# Side-chain changes in a nanobody directed at SNF11

The target is the transcription regulatory protein SNF11 from Saccharomycetaceae.

Target sequence: MEIGDSYQSQEGFGQGVPRAEDEQLQYKIQLLLHINSILLARVMQMAGGNGEGSVPEQLQPIASQYLKRVHANLQCISQINQGARSAKPLISDAPQLLVQQPAQDILAKLYLLMTRVFEIW

Starting nanobody, numbered sequentially rather than by an antibody scheme: QVQLQESGGGLVQAGGSLRLSCAASAAISSLDFVGWYRQAPGKERAAAAAATSDGRTFAADSVKGRFTISRDNAKNTVYLQMNSLKPEDTAVYYCAALRVSSYIKAYWGQGTQVTVSS

The two are predicted to dock like this:
């Protein structure tokens, strides 16, 4: 494995992110976007599927935490796009899940993957 | 409250483009999240693209590079530009929003059908 790959910091006009590291950064961004799509879908599901709905009172703290995670991931993506190659999500621990088998849930698996990806790359 | 009305759906050939519109009855800058969700036959509703009130956007991995969410605050309208359409994009597309105050509330449009023929 080649660390500090011989990227060319001046490859593009006005560009900050070197081409040599695009693959890793794109994977990180895609992973965070995938997580966000699931988080938002679950909040919408908690609120109901038609017209207007409120997240039930007992679920409000969980929905609020999911939305904080969406924002945290977007901040991380913004930092990466501005050239902060070492940016990490502000909230990396697994979210509270409303399923019978939390360890089997895709969101839990994605958070484990996220932690690994942002630790290694 | 907040009424959302979609338009722009229809039948299009693979490789084609469509632009969906969502008119909102409240200022879209006051909605914490606005976005587009889609439900393909036999599948659960899934996010396609979304925007925050401060203008940050994202799209699901399956549509990245092809779908772009945008907004026109003066017209209280959210758009989804869909390019390079594929048959698997066939779905009912819903405009949706979240407002966060004392409670998290969701608002859904009625949906618009997009059918992509091969």
């Amino acid at each position: 494995m080649e660390i500090g790959d011989s990227y060319q910091s001046q490859e593009g006009f006005g560009q900050g992110v070197p081409r040599a590291e695009d693959e890793q950064l794109q994977y990180k961004i895609q992973l965070l976007l995938h997580i966000n799509s699931i988080l938002l879908a679950r909040v919408m599901q908690m609120a109901g599927g038609n017209g207007e709905g409120s997240v039930p009172e007992q679920l409000q703290p969980i929905a609020s935490q999911y939305l904080k995670r969406v924002h945290a991931n977007l901040q991380c993506i913004s930092q990466i796009n501005q050239g902060a190659r070492s940016a990490k999500p502000l909230i990396s621990d697994a979210p509270q899940l409303l399923v019978q088998q939390p360890a089997q849930d895709i969101l839990a698996k994605l958070y484990l993957l996220m932690t690994r990806v942002f630790e290694i790359w | 409250q907040v009424q959302l009305q979609e338009s722009g759906g229809g039948l299009v050939q693979a490789g084609g483009s469509l632009r969906l519109s969502c008119a909102a009855s409240a200022a879209i800058s006051s909605l914490d999240f606005v976005g587009w969700y889609r439900q393909a036959p036999g599948k659960e509703r899934a996010a396609a693209a979304a925007a925050t009130s401060d203008g940050r956007t994202f799209a699901a991995d399956s549509v990245k590079g092809r779908f772009t969410i945008s907004r026109d605050n003066a017209k209280n309208t959210v758009y989804l530009q869909m390019n390079s359409l594929k048959p698997e994009d066939t779905a009912v597309y819903y405009c949706a929003a979240l407002r966060v105050s004392s409670y998290i509330k969701a608002y859904w449009g009625q949906g618009t059908q997009v059918t992509v023929s091969s």

All structures and outcomes here are computed, and none has been checked by experiment.

## A59Y and A97L

The starting nanobody is the first reference. Its Ala59 (CDR2) and Ala97 (CDR3), which graze the target's Leu33 and Met44 respectively, become tyrosine and leucine. The calculation strongly disfavors this variant and finds no reliable pose. One or both sites may lack room for a large side chain.

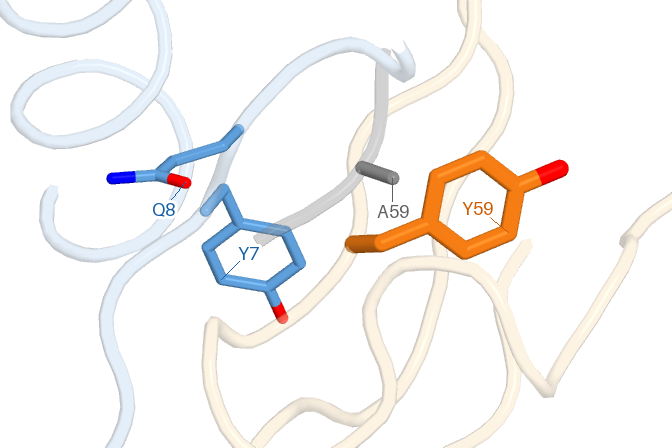
The A59Y change near the target's Tyr7 and Gln8, with the old side chain in gray, the new one in orange and target residues in blue. In every panel, a dashed line is a polar contact in that particular model; some don't hold up in repeat predictions, and the text doesn't count them.

## T52Y and F58L

Both changes lie in CDR2, where Thr52 brushes the target's His71 and Leu74, and Phe58 rests against its Leu33, Asn36, Leu40, Val70 and Leu74. By the model, the variant is less likely to bind.

The pose shifts: Tyr52 takes over the target's Leu40, Val70 and Leu74, Leu58 meets Leu33 and Ser37, and the binder's Phe33 loses the target's His71. The new ring may displace its neighbors, although the two changes cannot be separated.

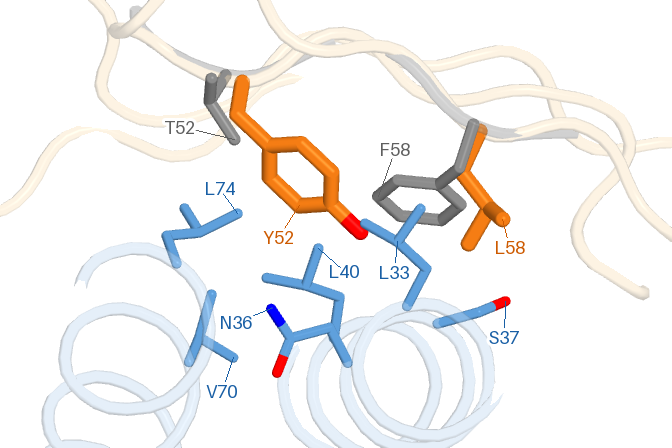
F58L and T52Y with the target's Leu33, Leu40, Val70 and Leu74, the old binder superimposed on the new pose.

## I104Q and K105E

In CDR3, Ile104 lies against the target's Val55, Ala63, Ser64 and Leu67, and its backbone hydrogen-bonds to Val55 and Gln60. The adjacent Lys105 forms a salt bridge with the target's Glu52 and contacts Ser54. Substituting glutamine and glutamate is expected to reduce affinity greatly, and no convincing complex emerges. A polar amide in a largely nonpolar site and a negative charge facing Glu52 are both plausible causes.

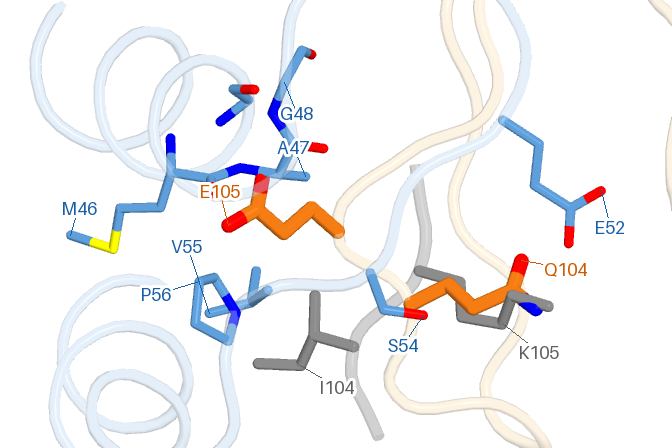
I104Q and K105E near the target's Glu52, Ser54 and Val55, the variant superimposed on the earlier pose.

## K105Y

Here only Lys105, the partner of the target's Glu52, changes, becoming tyrosine. The calculation disfavors the result.

Tyr105 keeps the contact with Ser54 but cannot form the salt bridge. The binder's Ala96 gains the target's Met44, while its Tyr107 loses Glu52 and its Trp108 loses Asn50 and a backbone hydrogen bond to Gly51. The lysine may therefore help hold this stretch of the target against the nanobody.

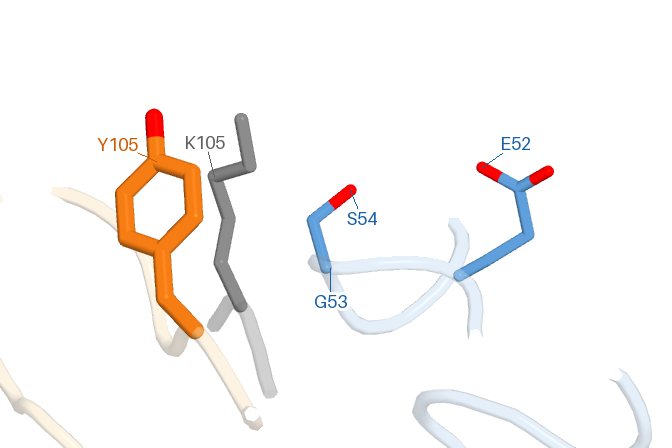
K105Y beside the target's Glu52, Gly53 and Ser54.

## R56L and K105Y

The same replacement of the salt-bridging lysine is combined with leucine in place of CDR2's Arg56, which leans on the target's Leu74. This variant is much less likely to bind, by the model.

Leu56 still reaches Leu74, but the salt bridge is gone and the binder's Phe33 parts from the target's His71. Since K105Y alone costs less, R56L appears to add a penalty that its own contacts do not explain.

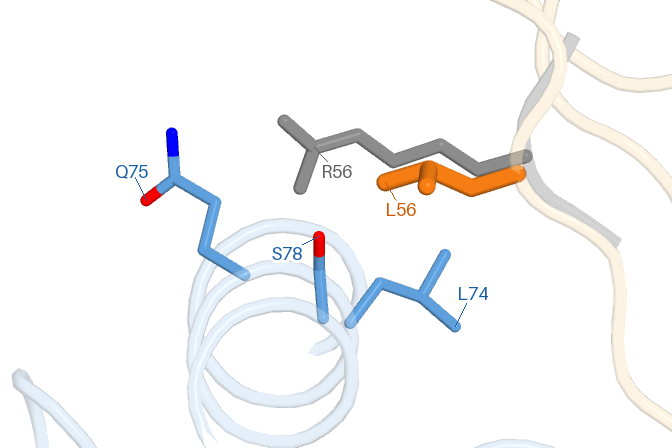
R56L with the target's Leu74, Gln75 and Ser78.

## F33L

Phe33 of CDR1, which sits against the target's Leu40, Leu67, Val70 and His71, becomes leucine. A large reduction in affinity is expected, and the model cannot place the nanobody with confidence. Leucine is also hydrophobic, so the site probably requires the breadth of a flat ring to span these helical residues.

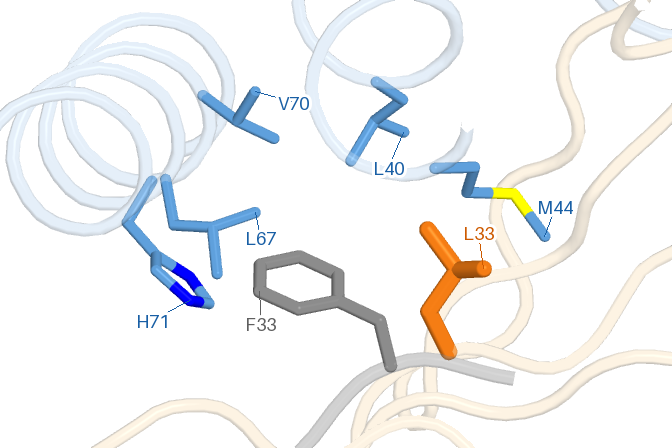
F33L among the target's Leu40, Met44, Leu67, Val70 and His71.

## I104L

This change exchanges Ile104, nestled against the target's Val55, Ala63, Ser64 and Leu67, for its isomer. The variant is strongly disfavored by the calculation and has no dependable pose. Size and hydrophobicity are preserved, which points to shape. Isoleucine branches at the β-carbon, which may both fit the site and support the extended backbone that pairs with Val55.

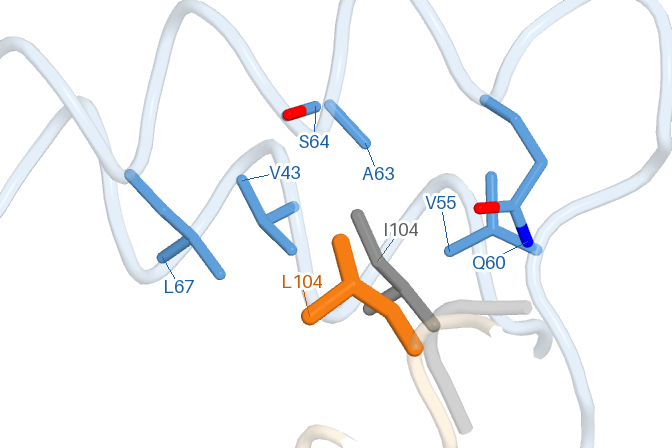
I104L with the target's Val55, Gln60, Ala63, Ser64 and Leu67.

## L98V

Leu98 in CDR3 contacts the target's Val43, Met44 and Leu67. Shortening it to valine is expected to reduce affinity.

Val98 only skims Met44 and Leu67. New hydrogen bonds, from the binder's Arg45 to the target's Asn50 and from Trp108 to the target's Gly49 backbone, do not compensate. Looser packing may contribute, or valine's branching may sit poorly here.

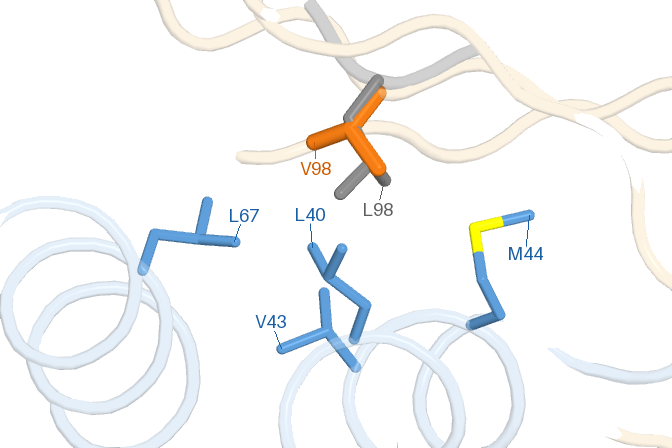
L98V facing the target's Leu40, Val43, Met44 and Leu67.

## L31F and Y103G

Leu31 in CDR1 has no lasting contact with the target, whereas Tyr103 in CDR3 rests on the target's Glu57 and Gln60. With phenylalanine and glycine in their places, the nanobody is more likely to bind, by the model, and this variant becomes the reference.

Phe31 also stays off the target, and Gly103 just brushes Gln60, so the contacts do not account for the gain. Glycine might let the loop settle around Ile104, or Phe31 might stabilize CDR1, but neither is tested alone.

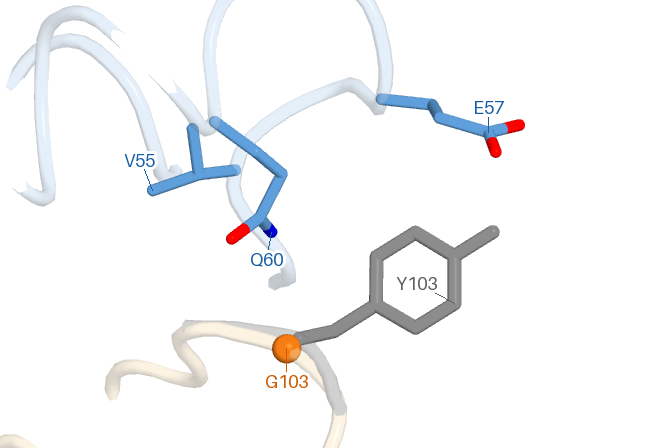
Y103G near the target's Val55, Glu57 and Gln60.

## F33G and I104F

In the new reference, Phe33, which covers the target's Leu40, Leu67, Val70 and His71, becomes glycine. Ile104, lodged between the target's Val55 and Leu67, becomes phenylalanine. The calculation weighs heavily against the pair and yields no trustworthy pose. One change probably leaves a cavity while the other may crowd its site, and either could suffice.

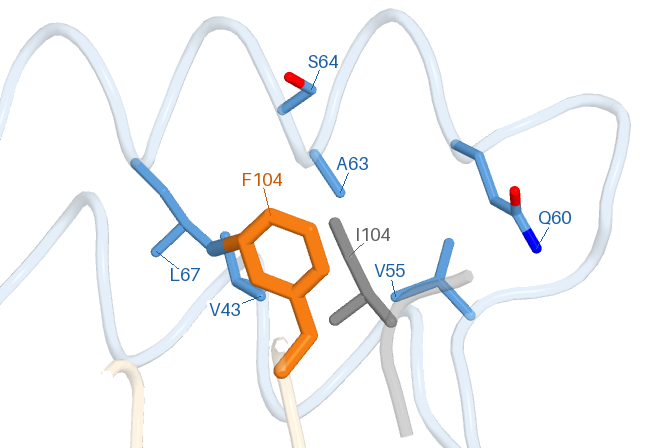
I104F amid the target's Val43, Val55, Gln60, Ala63 and Leu67.

## G55E and A106F

Gly55 in CDR2, which makes no persistent target contact, becomes glutamate. Ala106 in CDR3, which touches the target's Met44 and pairs backbone to backbone with Gly53, becomes phenylalanine. The model rates binding as far less likely and settles on no clear pose. A ring may not fit where the backbones approach so closely, though losing the glycine could also strain CDR2.

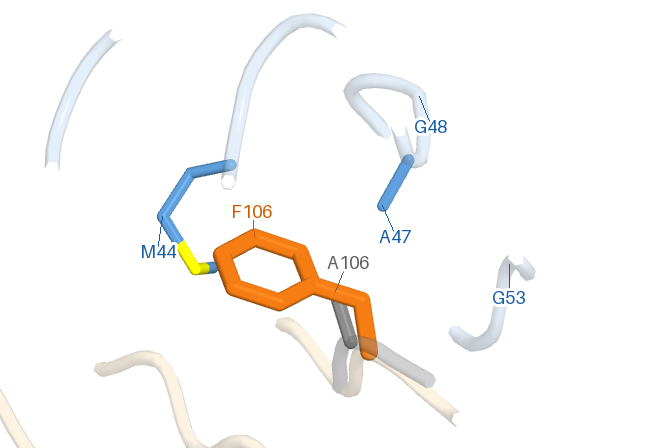
A106F near the target's Met44, Ala47, Gly48 and Gly53, the variant superimposed on the earlier pose.

## T52V

The binder's Thr52, in glancing contact with the target's His71 and Leu74, becomes the similarly shaped valine. Expected affinity is essentially unchanged, and the reference stands. Val52 packs against Leu74, suggesting that the hydroxyl is dispensable and the added nonpolar contact worth little.

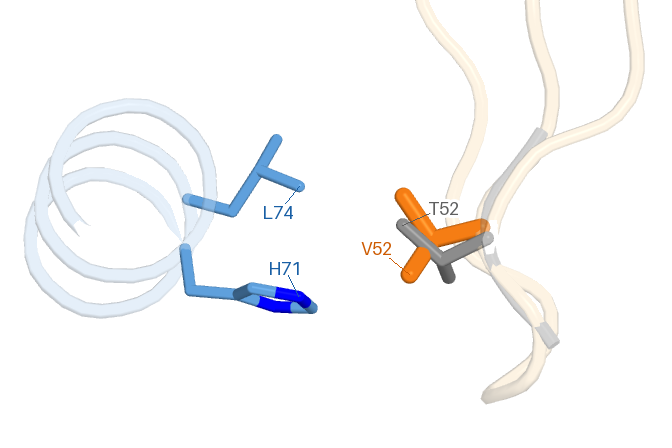
T52V beside the target's His71 and Leu74.

## R56M and K105L

Methionine replaces Arg56, which adjoins the target's Leu74, and leucine replaces Lys105, which pairs with the target's Glu52. Together they are expected to reduce affinity sharply.

Met56 retains Leu74 and Leu105 contacts Ser54, but the salt bridge disappears, as does the hydrogen bond from the binder's Ile104 backbone to the target's Gln60. As with R56L and K105Y, nonpolar contact seems a poor substitute for these positive charges.

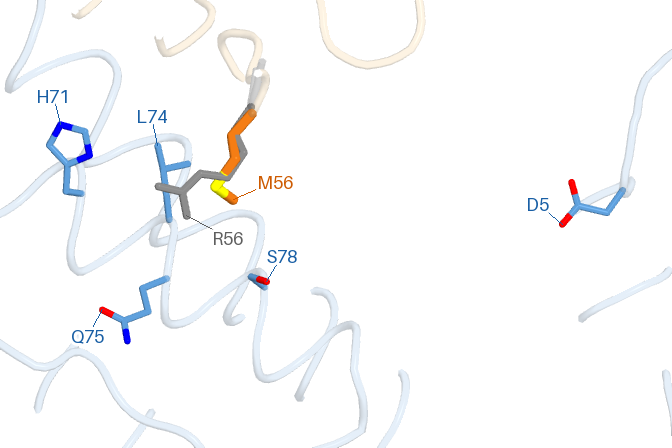
R56M with the target's Asp5, His71, Leu74, Gln75 and Ser78.

## F58I

In the reference, Phe58 of CDR2 spreads across the target's Leu33, Asn36, Ser37, Leu40, Val70 and Leu74. Changing it to isoleucine is strongly favored by the calculation, and the variant becomes the reference.

Ile58 keeps Asn36, Ser37, Leu40 and Leu74 while giving up Leu33 and Val70. The backbone of the binder's Asp61 gains a hydrogen bond to the target's His34. The more compact side chain plausibly lets the neighboring framework approach this helix.

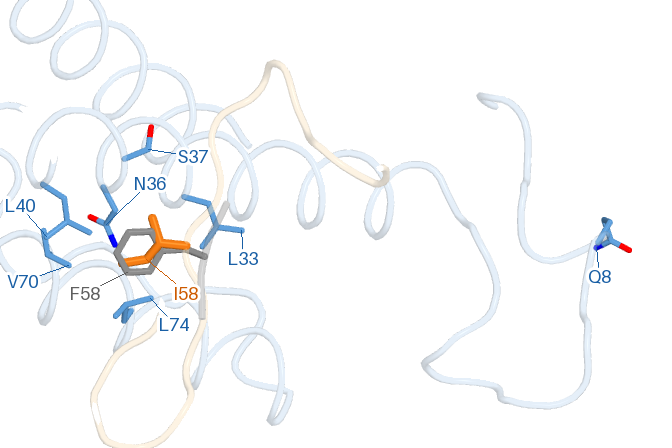
F58I against the target's Leu33, Asn36, Ser37, Leu40, Val70 and Leu74.

## L98S

The binder's Leu98, now resting on the target's Val43 and Met44, becomes serine. By the model, the variant is about as likely to bind as the reference, which is retained.

Ser98 scarcely reaches Met44. The binder's Ile104 picks up the target's Val43 but loses Ser64, and the target's Leu40 passes from Ile58 to the binder's Tyr37. Such repacking may offset the loss. Lost bulk alone thus seems an incomplete explanation for L98V, although that change is made in a different reference.

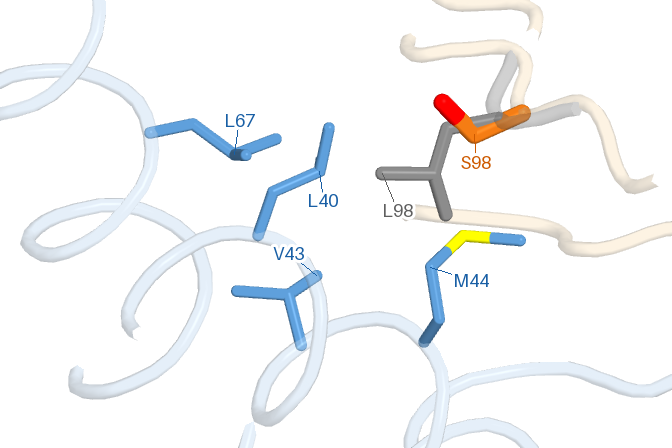
L98S facing the target's Leu40, Val43, Met44 and Leu67.

## I58L and G103E

Leucine replaces Ile58, which contacts the target's Asn36, Ser37, Leu40 and Leu74, and glutamate replaces Gly103, which lightly touches the target's Gln60. The combination is expected to reduce affinity.

Glu103 hydrogen-bonds to the target's Ser54, but Leu58 misses Leu74, and the binder's Asp61 loses its hold on the target's His34. Isoleucine's shape may matter here too, although the glutamate could share responsibility.

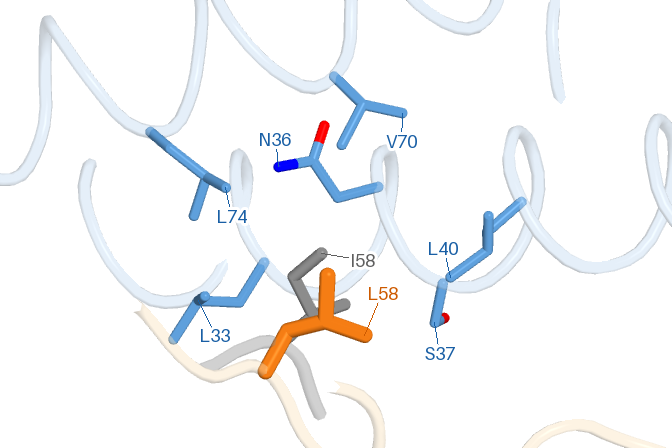
I58L with the target's Asn36, Ser37, Leu40 and Leu74.

## F33L and K105Y

These changes return in the current reference, where Phe33 still covers the target's Leu40, Leu67, Val70 and His71, but Lys105 only grazes its Glu52, Gly53 and Ser54. The variant is heavily disfavored by the calculation, with no credible pose. The earlier result for F33L alone suggests that losing the ring may be enough.

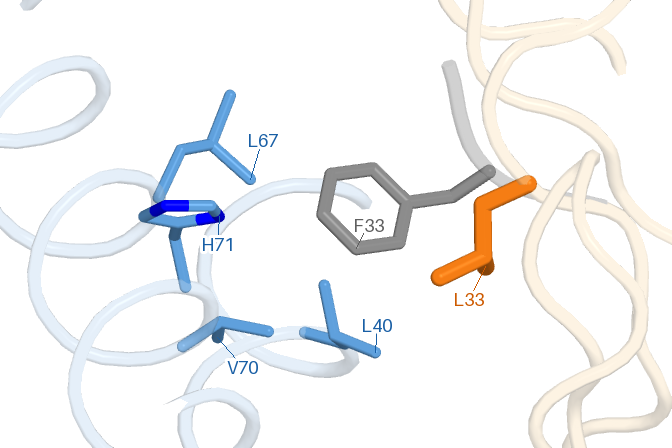
F33L with the target's Leu40, Leu67, Val70 and His71.

## The resulting design

The best design carries L31F, F58I and Y103G. It has a confidently modelled interface and is predicted to be far more likely to bind than the starting nanobody.

Final sequence: QVQLQESGGGLVQAGGSLRLSCAASAAISSFDFVGWYRQAPGKERAAAAAATSDGRTIAADSVKGRFTISRDNAKNTVYLQMNSLKPEDTAVYYCAALRVSSGIKAYWGQGTQVTVSS

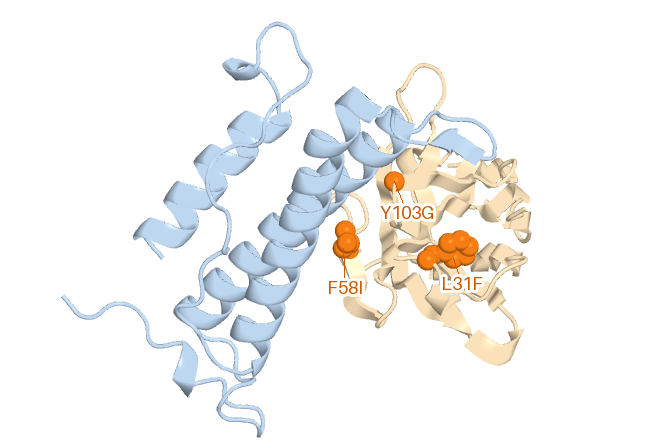
The final complex, with the target in pale blue, the binder in pale orange and side chains that differ from the start as orange spheres.

## What SNF11 asks of a binder

The predictions favor closely fitted nonpolar side chains against the target's helices. Binder position 33 needs an aromatic ring over Leu40, Leu67, Val70 and His71. Isoleucine is preferred at 104, between Val55 and Leu67, and at 58, beside Leu40 and Leu74, where it accompanies contact between the binder's Asp61 and the target's His34.

The modelled interface also rests on backbone pairing of the binder's Ile104, Ala106 and Trp108 with the target's Val55, Gly53 and Gly51. The framework residues Tyr37 and Trp108 cover the target's Met44, though neither is varied. Arg56 and Lys105 are best kept, even though the lysine's salt bridge fades in the final model. Position 52 accepts threonine or valine, and 98 accepts leucine or serine.

The calculations argue against leucine as a stand-in at 33 or 104, and against valine at 98. Less certainly, because the changes come in pairs, they discourage leucine at 58 and added bulk at 52, 59, 97 and 106.